# Editing an antibody Fv against an archaeal antitoxin domain

The target is the Antitoxin Xre/MbcA/ParS-like toxin-binding domain-containing protein from Candidatus Woesearchaeota.

Target sequence (residues carry no prefix): MEKEDIEHILKQHKKLLDKPRSCISEAEQGVLNKYNSLLNQIPKDIKDAMEGVIKEDNYVEWYYSPNEFLGKPPYESPKKEVMDTIHCIEWGIPS

Starting Fv (heavy chain H: and light chain L:, each numbered sequentially): VH: QVQLVESGPEMRKPGESLKISCKTSGYNIENDFIAWVRQLPGKGLQWMGIINVFLSSTRYHPSVQGHVTMSTDSSLTTAYLQWSSLKASDTGIYYCARTEFDALTNKYDVSWGQGTLVTVSS VL: DIQLTQSPDSLAVSLGERATINCKSSQSLLYESFNRNLLAWYQHKSGQPPKLLFFWNTNRASGVSDRFSGSGSGTDFTLTIDNLQAEDVALYYCQHHYGSPYNFGQGTKLEIK

Co-folded model of the target and the binder:
């Protein structure tokens, strides 16, 4: 899936979060299906590392969006760097 | 945004048990970290411990390890701090804090309770 | 355990001036793989819960004025408050997250001169 297509899916999915299922068009269902496909494409070990650190509702947004700590989206980054970032987020929790 | 409401002031004698609570406004804390921080008389803030609610894992400051227990309710909307046997030195103000990482902003979202005054005296 | 020592214990600064609060750690707080110092700053006003100012030393929490800045690295850190306002009167704490226990510094009391 192209980078521009991913960005479009993320933007359109955000618009659907509060919309009743009875109001979802065929095109909007297509956006939901592609969003779920992005979720399922996150590597298992990365998804496991995100558990208890990043909210599940935010996995796709975090993994596919630009990340200032990596200089690019996590899905475009080496797995080791992504894993290190998740560990640092967990360790740095202020409280 | 999210508000944390702690249980009211408590007065106890040494040796008594106590359980104080930190309740969200119906917000589920399953994916949150809940910390407890206290301020003893004439002292600054002291970190007591943290619970990763999703993993059900806890870490305690050594000075309170074995003395207090942190837990949550089955509905995951309330965090608890519990003593089985209070000491006079437990007198202080107890804050709960809820933390999550906001993936949309790449910032931590931290919410605090208003504090619970616990007074332990003969 | 990592200990944090703040200086000064208290200070008085005139309105509109700069306040500087230092925090020294007994060991480095730099998490090398993330290239971030695992240090936070808190403001605690009487009768209110603590308020997060910075995480990872320099990252501003939401709703924190641009007059505040965090700086330093490794073992030495500074909170700077420019153009001091009356509303800035509070206790200030550093806290580390480099490993349990997540100790606070002893606090610094800031007053208007």
């Amino acid at each position: 899936m192209e980078k521009e297509d991913i960005e479009h899916i993320l933007k359109q999915h955000k618009k659907l979060l509060d919309k009743p299922r009875s109001c979802i068009s065929e095109a909007e269902q297509g956006v939901l299906n592609k969003y779920n496909s992005l979720l399922n494409q996150i590597p298992k070990d990365i998804k496991d590392a995100m558990e208890g650190v990043i909210k599940e509702d935010n996995y796709v947004e975090w993994y596919y969006s630009p990340n200032e700590f990596l200089g690019k989206p996590p899905y475009e980054s080496p797995k080791k760097e992504v894993m290190d970032t998740i560990h640092c987020i967990e360790w740095g929790i202020p409280s | 945004q999210v508000q944390l409401v702690e249980s009211g002031p408590e007065m106890r004698k040494p040796g008594e048990s106590l359980k104080i609570s930190c309740k969200t406004s119906g917000y589920n804390i399953e994916n949150d970290f809940i910390a407890w921080v206290r301020q003893l008389p004439g002292k600054g803030l002291q970190w007591m411990g943290i619970i990763n609610v999703f993993l059900s894992s806890t870490r305690y400051h050594p000075s309170v390890q074995g003395h207090v227990t942190m837990s949550t309710d089955s509905s995951l909307t309330t965090a608890y701090l519990q003593w089985s046997s209070l000491k006079a030195s437990d007198t202080g103000i107890y804050y709960c804090a809820r933390t999550e990482f906001d993936a949309l902003t790449n910032k931590y979202d931290v919410s605090w309770g208003q504090g619970t005054l616990v007074t332990v005296s003969s | 355990d990592i200990q944090l020592t703040q200086s000064p214990d208290s200070l008085a600064v005139s309105l509109g001036e700069r306040a500087t609060i230092n925090c020294k750690s007994s060991q480095s707080l730099l998490y090398e793989s993330f290239n971030r110092n695992l240090l936070a700053w808190y403001q605690h006003k009487s009768g209110q819960p603590p308020k997060l100012l910075f995480f990872w030393n320099t990252n501003r929490a939401s709703g924190v004025s641009d007059r505040f800045s965090g700086s330093g690295s490794g073992t030495d850190f500074t909170l700077t408050i420019d153009n001091l306002q009356a509303e800035d009167v509070a206790l200030y704490y550093c806290q580390h997250h480099y490993g349990s226990p997540y100790n606070f510094g002893q606090g610094t009391k800031l007053e208007i001169k």

All structures and binding outcomes here are computer predictions rather than measurements.

## CDR-H1, CDR-H3 and the light framework

Trial 1. In CDR-H1, H:D32 has no stable target contact, while H:L104 in CDR-H3 rests against E61. How do H:D32Y and H:L104R affect binding?

Prediction: Unfavourable; binding suffers. The model cannot place the variant reliably. Arginine might seem a natural partner for E61, but no such pairing is established, and either edit could be responsible. The starting design remains the parent.

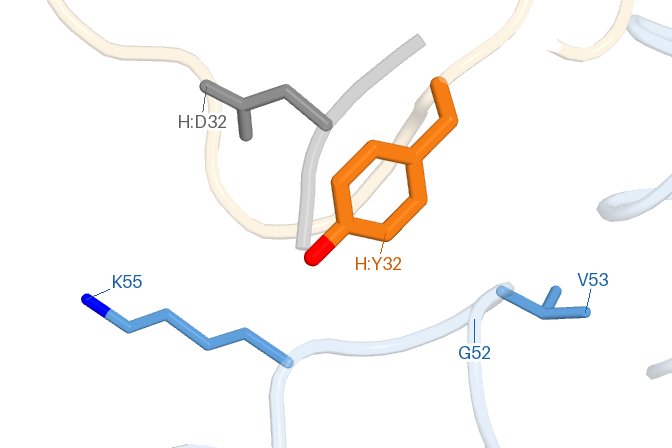
H:D32Y near G52, V53 and K55, with the old side chain gray, the new one orange and target residues blue. Only one of the repeated predictions is pictured each time, with dashes for its possible hydrogen bonds; a bond that most other predictions lack is treated as absent in the text.

Trial 2. H:Y27 hydrogen-bonds to K55. H:Y108 bonds to the I89 backbone and lies against I89, G92, I93 and P94, while L:G99 has no lasting contact. What is the binding outcome of H:Y27R, H:Y108G and L:G99N?

Prediction: Impaired binding. No dependable pose emerges. Glycine removes a well-connected ring and arginine brings positive charge near K55, both plausible costs. The parent stays.

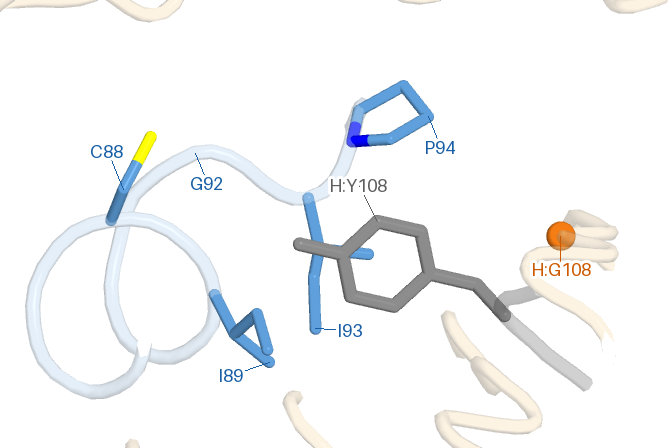
H:Y108G beside I89, G92, I93 and P94.

Trial 3. The framework residue L:F55 grazes P94. Is L:F55W likely to make the binder stickier?

Prediction: No, likely less sticky. The pose becomes uncertain, so contacts offer no explanation. The larger ring may fit poorly in this parent, and the edit is dropped.

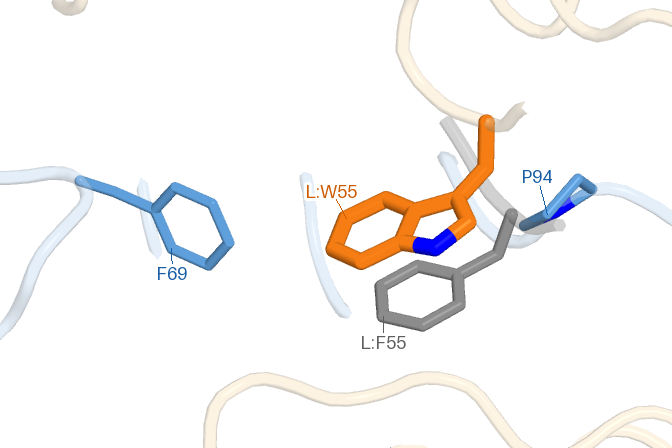
L:F55W near F69 and P94.

## Around the target's C-terminal residues

Trial 4. H:N52 in CDR-H2 hydrogen-bonds to the G52 backbone, and H:V110 in CDR-H3 just brushes P94. Do H:N52Q and H:V110I improve recognition of the target?

Prediction: Yes, recognition improves. H:Q52 bonds to E90 instead, and H:I110 settles against P94. Each gains a carbon, and the extra reach may outweigh the lost contacts of H:T99 with S95 and L:S33 with D84. Both edits carry forward.

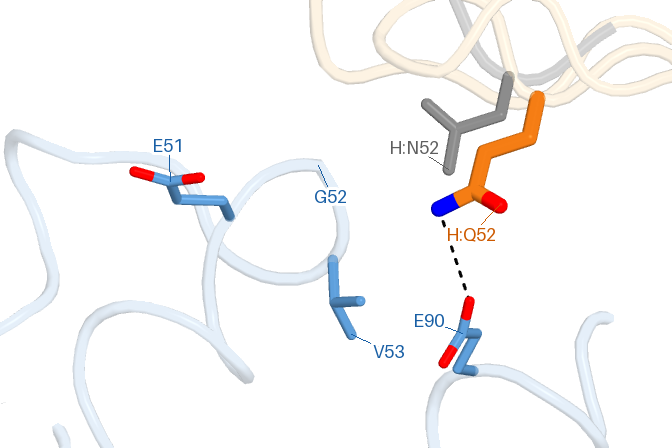
H:N52Q among E51, G52, V53 and E90.

Trial 5. In CDR-H1, H:N31 skims G52 and K55, and H:F33 touches I93. L:F34 in CDR-L1 meets T85 and C88. L:H97 in CDR-L3 lies along G92 to P94 and bonds to the I93 and S95 backbone. Does the variant with H:N31Y, H:F33W, L:F34I and L:H97S enhance binding?

Prediction: Yes, it enhances binding. H:Y31 rests on G52, H:W33 spans V53, E90 and I93, L:I34 keeps the old contacts, and L:S97 bonds to the G92 backbone. Elsewhere, H:R59 reaches W91. Wider aromatic coverage may help, though no edit is isolated. All four enter the parent.

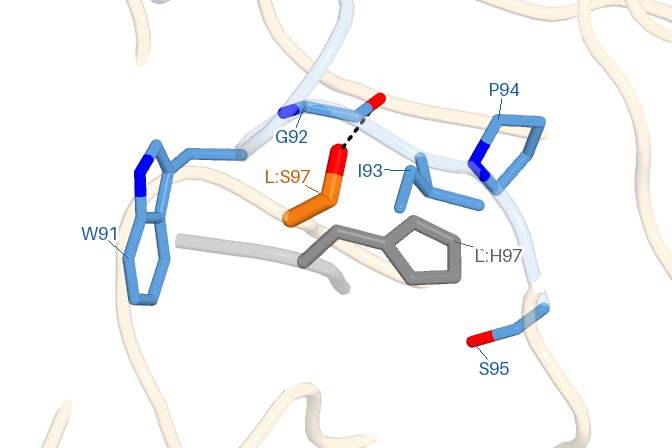
L:H97S beside the stretch from W91 to S95.

Trial 6. H:A35 lightly touches S95. In CDR-L1, L:S33 meets D84 and L:L38 meets C88, while L:S97 bonds to the G92 backbone. How do H:A35P, L:S33R, L:L38N and L:S97T affect binding?

Prediction: Strongly unfavourable; binding suffers greatly. The complex has no trustworthy arrangement. Proline may distort its strand, asparagine gives up a nonpolar contact, and threonine's methyl may crowd G92. None is kept.

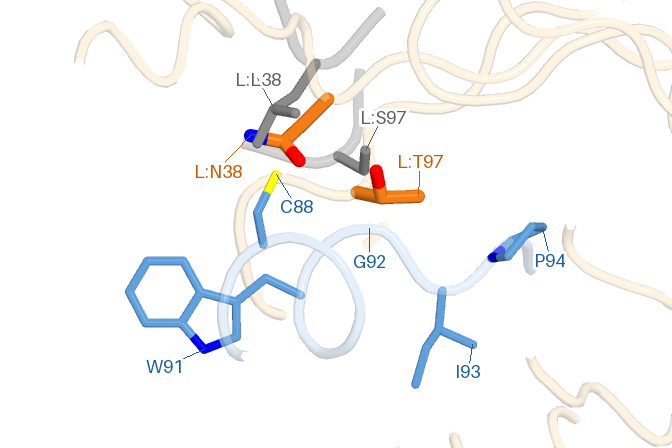
L:S97T and L:L38N near C88, W91, G92 and I93.

Trial 7. H:I110 sits against P94. What is the binding outcome of H:I110F?

Prediction: Impaired binding. The ring still meets P94, but distant contacts shuffle: H:Y31 leaves G52, H:F54 leaves E51, and H:A103 trades N58 for I54. Despite new light-chain contacts with K80 and D84, the extra bulk seems to disturb the fit. Isoleucine stays.

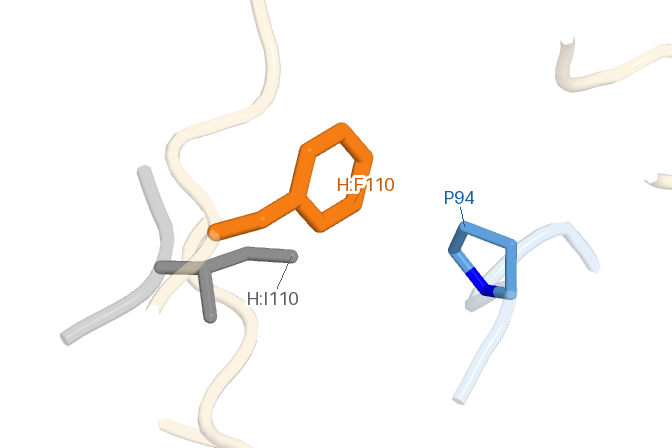
H:I110F next to P94.

## CDR-H2 and the loops across the interface

Trial 8. H:F54 lies against E51 and G52. Is H:F54Y likely to make the binder stickier?

Prediction: Yes, likely stickier. Tyrosine keeps both contacts and adds a hydrogen bond to E51. Its hydroxyl is the only change, suggesting that this acidic spot rewards a donor. The variant becomes the parent.

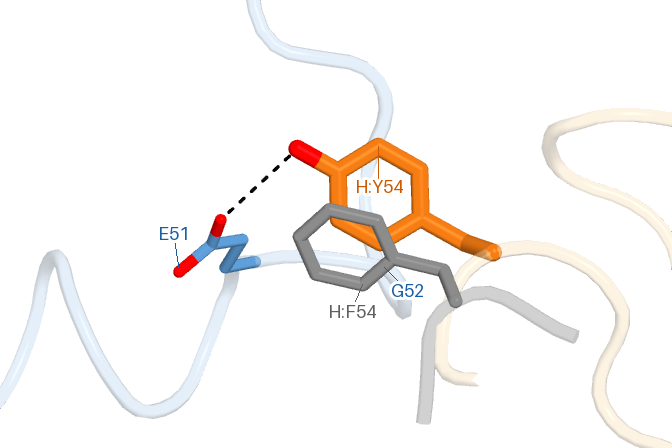
H:F54Y beside E51 and G52.

Trial 9. In CDR-H3, H:T99 touches I93, and H:Y108 covers I89, I93 and P94 while bonding to the I89 backbone. L:I34 meets D84, T85 and C88. Do H:T99H, H:Y108D and L:I34V improve recognition?

Prediction: No, recognition worsens sharply. H:H99 gains bonds to P94 and S95, and L:V34 adds F69, but H:D108 only grazes P94. Replacing a ring with a charge on this hydrophobic patch probably costs more than those gains repay. The parent stands.

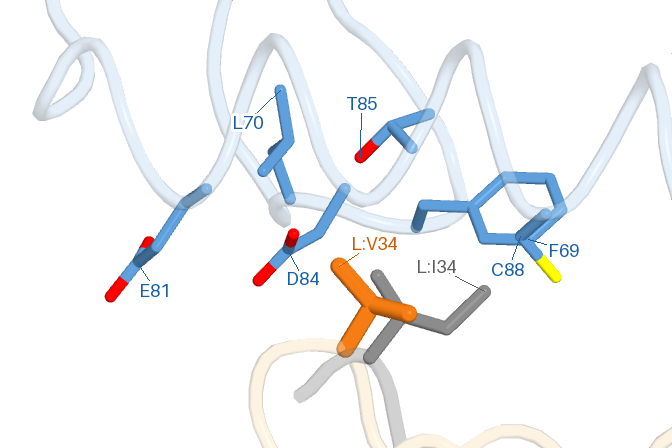
L:I34V near F69, D84, T85 and C88.

Trial 10. H:R59 in CDR-H2 leans on W91, H:L104 on E61 and L:L38 on C88. Does the variant with H:R59K, H:L104A and L:L38Y enhance binding?

Prediction: No, it greatly reduces binding. The model finds no convincing placement. Lysine lacks arginine's flat face for stacking, alanine may fall short of E61, and tyrosine may crowd C88. All are discarded.

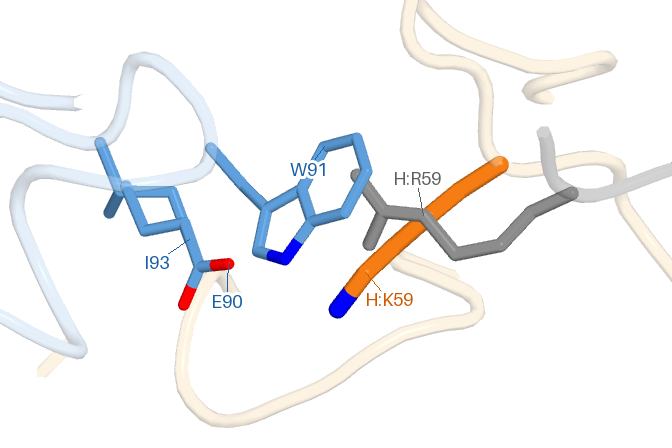
H:R59K near E90, W91 and I93.

Trial 11. H:W33 spans V53, E90 and I93, and H:E100 forms a salt bridge with K55. L:N59 in CDR-L2 brushes E68, and L:S97 bonds to the G92 backbone. How do H:W33I, H:E100W, L:N59K and L:S97D affect binding?

Prediction: Strongly unfavourable; binding suffers badly. The pose is unresolved. The set removes a broad ring and K55's charge partner, and may bury an acid beside G92. Any of these could hurt, and the parent is retained.

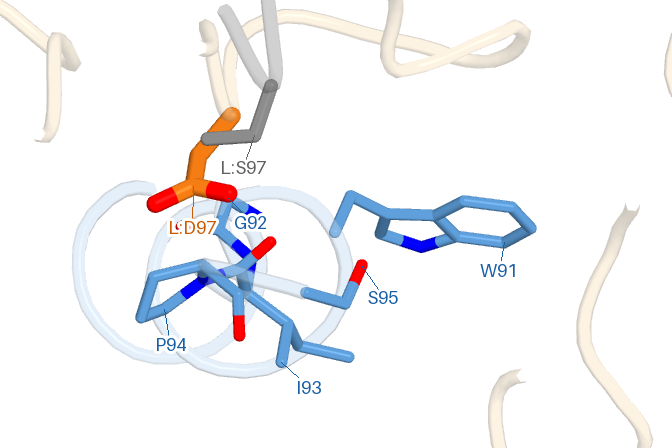
L:S97D, laid onto the parent's pose, beside W91 to S95.

Trial 12. H:Y108 covers I89, I93 and P94, and L:L38 touches C88. H:Y108, L:S97 and L:Y102 bond to the backbone of I89, G92 and W91, respectively. What is the binding outcome of H:Y108W, L:L38H, L:S97G and L:Y102P?

Prediction: Severely impaired binding. The pose shifts. H:W108 still covers the patch and L:H38 gains bonds to C88 and S95, but the three original backbone bonds vanish, and H:W33 leaves E90 and I93. Those bonds may help hold the target in register. Nothing carries forward.

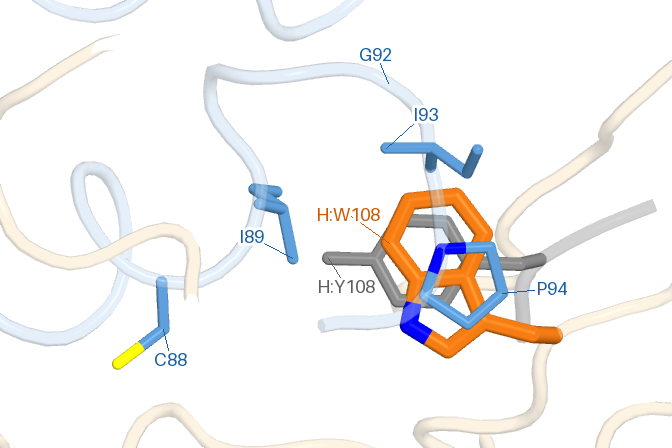
H:Y108W beside I89, G92, I93 and P94.

## The edges of the site

Trial 13. H:R59 rests on W91, and L:Y31 in CDR-L1 on C88. Are H:R59S and L:Y31L likely to make the binder stickier?

Prediction: No, likely less sticky. L:L31 still meets C88, but H:S59 has no stable contact. Uncovering W91 is a plausible cause, although H:Y31 also leaves K55 and L:I34 leaves T85. The parent is unchanged.

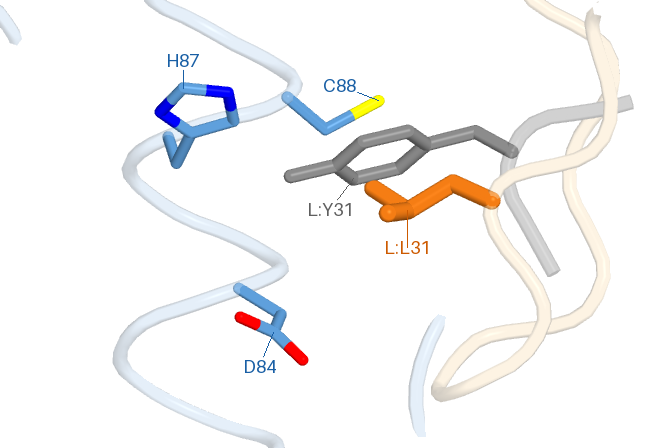
L:Y31L near D84, H87 and C88.

Trial 14. L:S33 touches D84, and L:N59 skims E68. Do L:S33K and L:N59I improve recognition?

Prediction: Yes, recognition improves. L:K33 stays against D84 without a salt bridge, and L:I59 reaches F69. The nonpolar contact may help, as may positive charge near an acid, though arginine at L:33 belongs to a losing set in trial 6. Both edits are kept.

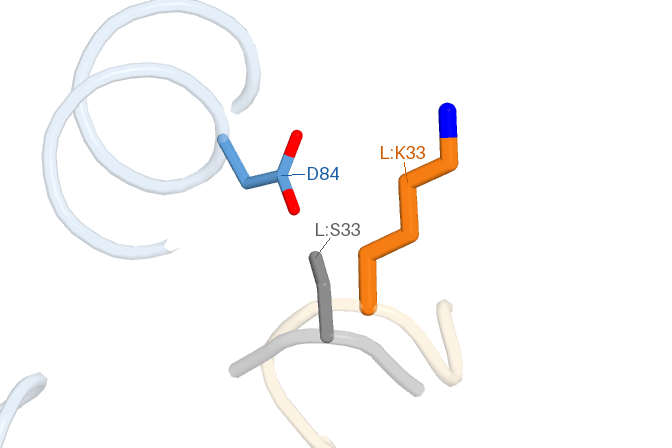
L:S33K next to D84.

Trial 15. H:Y54 bonds to E51 and covers E51 and G52, while L:I34 meets D84, T85 and C88. Does the variant with H:Y54V and L:I34W enhance binding?

Prediction: No, it reduces binding steeply. H:V54 loses E51 and scarcely reaches G52, consistent with a need for length and a donor. L:W34 keeps the same partners but may displace L:L38, which leaves C88. Neither edit is adopted.

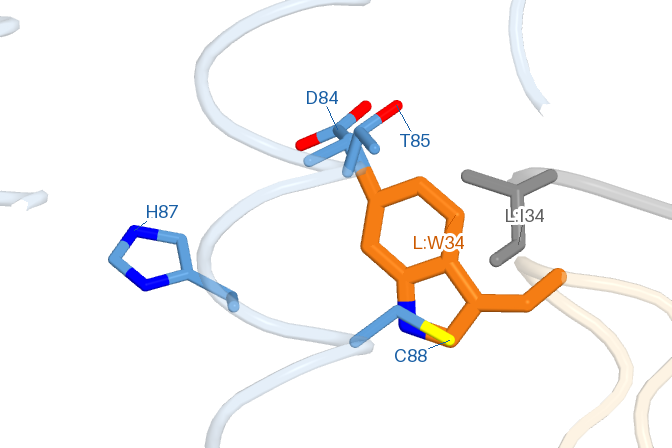
L:I34W near D84, T85, H87 and C88.

Trial 16. H:Y54 bonds to E51, its neighbour H:L55 grazes E90, and L:F55 rests on P94. How do H:Y54R, H:L55K and L:F55W affect binding?

Prediction: Favourable; binding improves. H:R54 forms a salt bridge with E51 while still touching G52, and H:K55 forms one with E90. L:W55 spans F69 and P94. Since L:F55W alone loses in trial 3, either it suits this parent better or the charge pairs outweigh its cost. All three are kept.

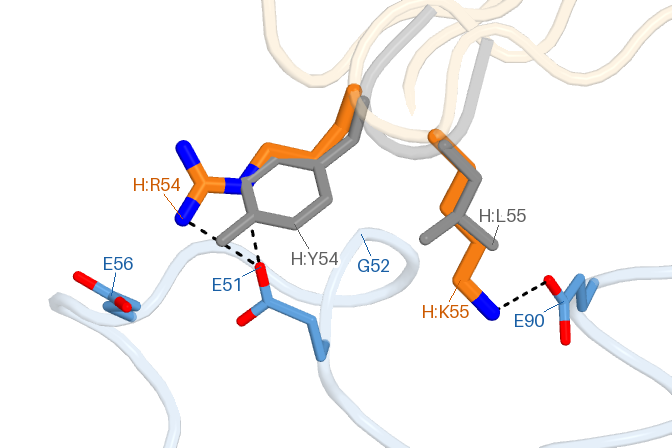
H:Y54R and H:L55K near E51, G52, E56 and E90.

## The resulting interface

Trial 16 gives the best design overall, with a confidently modelled interface and far better predicted binding than the start. It carries H:N31Y, H:F33W, H:N52Q, H:F54R, H:L55K, H:V110I, L:S33K, L:F34I, L:F55W, L:N59I and L:H97S.

Final sequence: VH: QVQLVESGPEMRKPGESLKISCKTSGYNIEYDWIAWVRQLPGKGLQWMGIIQVRKSSTRYHPSVQGHVTMSTDSSLTTAYLQWSSLKASDTGIYYCARTEFDALTNKYDISWGQGTLVTVSS VL: DIQLTQSPDSLAVSLGERATINCKSSQSLLYEKINRNLLAWYQHKSGQPPKLLFWWNTIRASGVSDRFSGSGSGTDFTLTIDNLQAEDVALYYCQHSYGSPYNFGQGTKLEIK

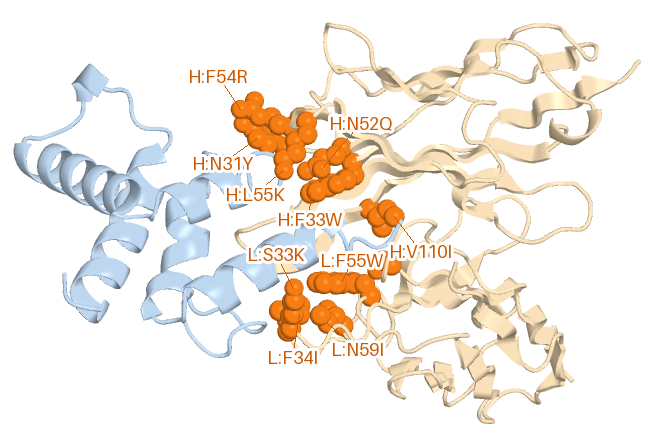
The final complex, with the target pale blue, the binder pale orange and side chains that differ from the start as orange spheres.

## What this target wants

The predictions favour nonpolar cover for the target's hydrophobic centre: H:Y108 over I89, I93 and P94, H:W33 over V53 and I93, and H:F101 and L:W56 over F69 and I89. Medium-sized aliphatic residues at L:34 and L:38 suit the surface around C88. Hydrogen bonds from H:Y108, L:S97 and L:Y102 secure the target's backbone, and a small serine appears sufficient at L:97.

Around that centre, they favour complementary charges and donors: H:R54 for E51, H:Q52 and H:K55 for E90, H:E100 for K55, and perhaps L:K33 near D84. H:R59 supplies a long side chain against W91. H:54 offers the cleanest lesson, since adding a donor there improves predicted binding on its own.

The predictions disfavour phenylalanine at H:110, and bulk at L:55 is uncertain, losing alone but appearing in the best design. Other things to avoid, inferred only from grouped edits, are removing the ring at H:108, shortening H:54 or H:59, giving up the salt bridge to K55, and replacing L:L38 or L:S97. New contacts seem to bring little when they come at the expense of these anchors.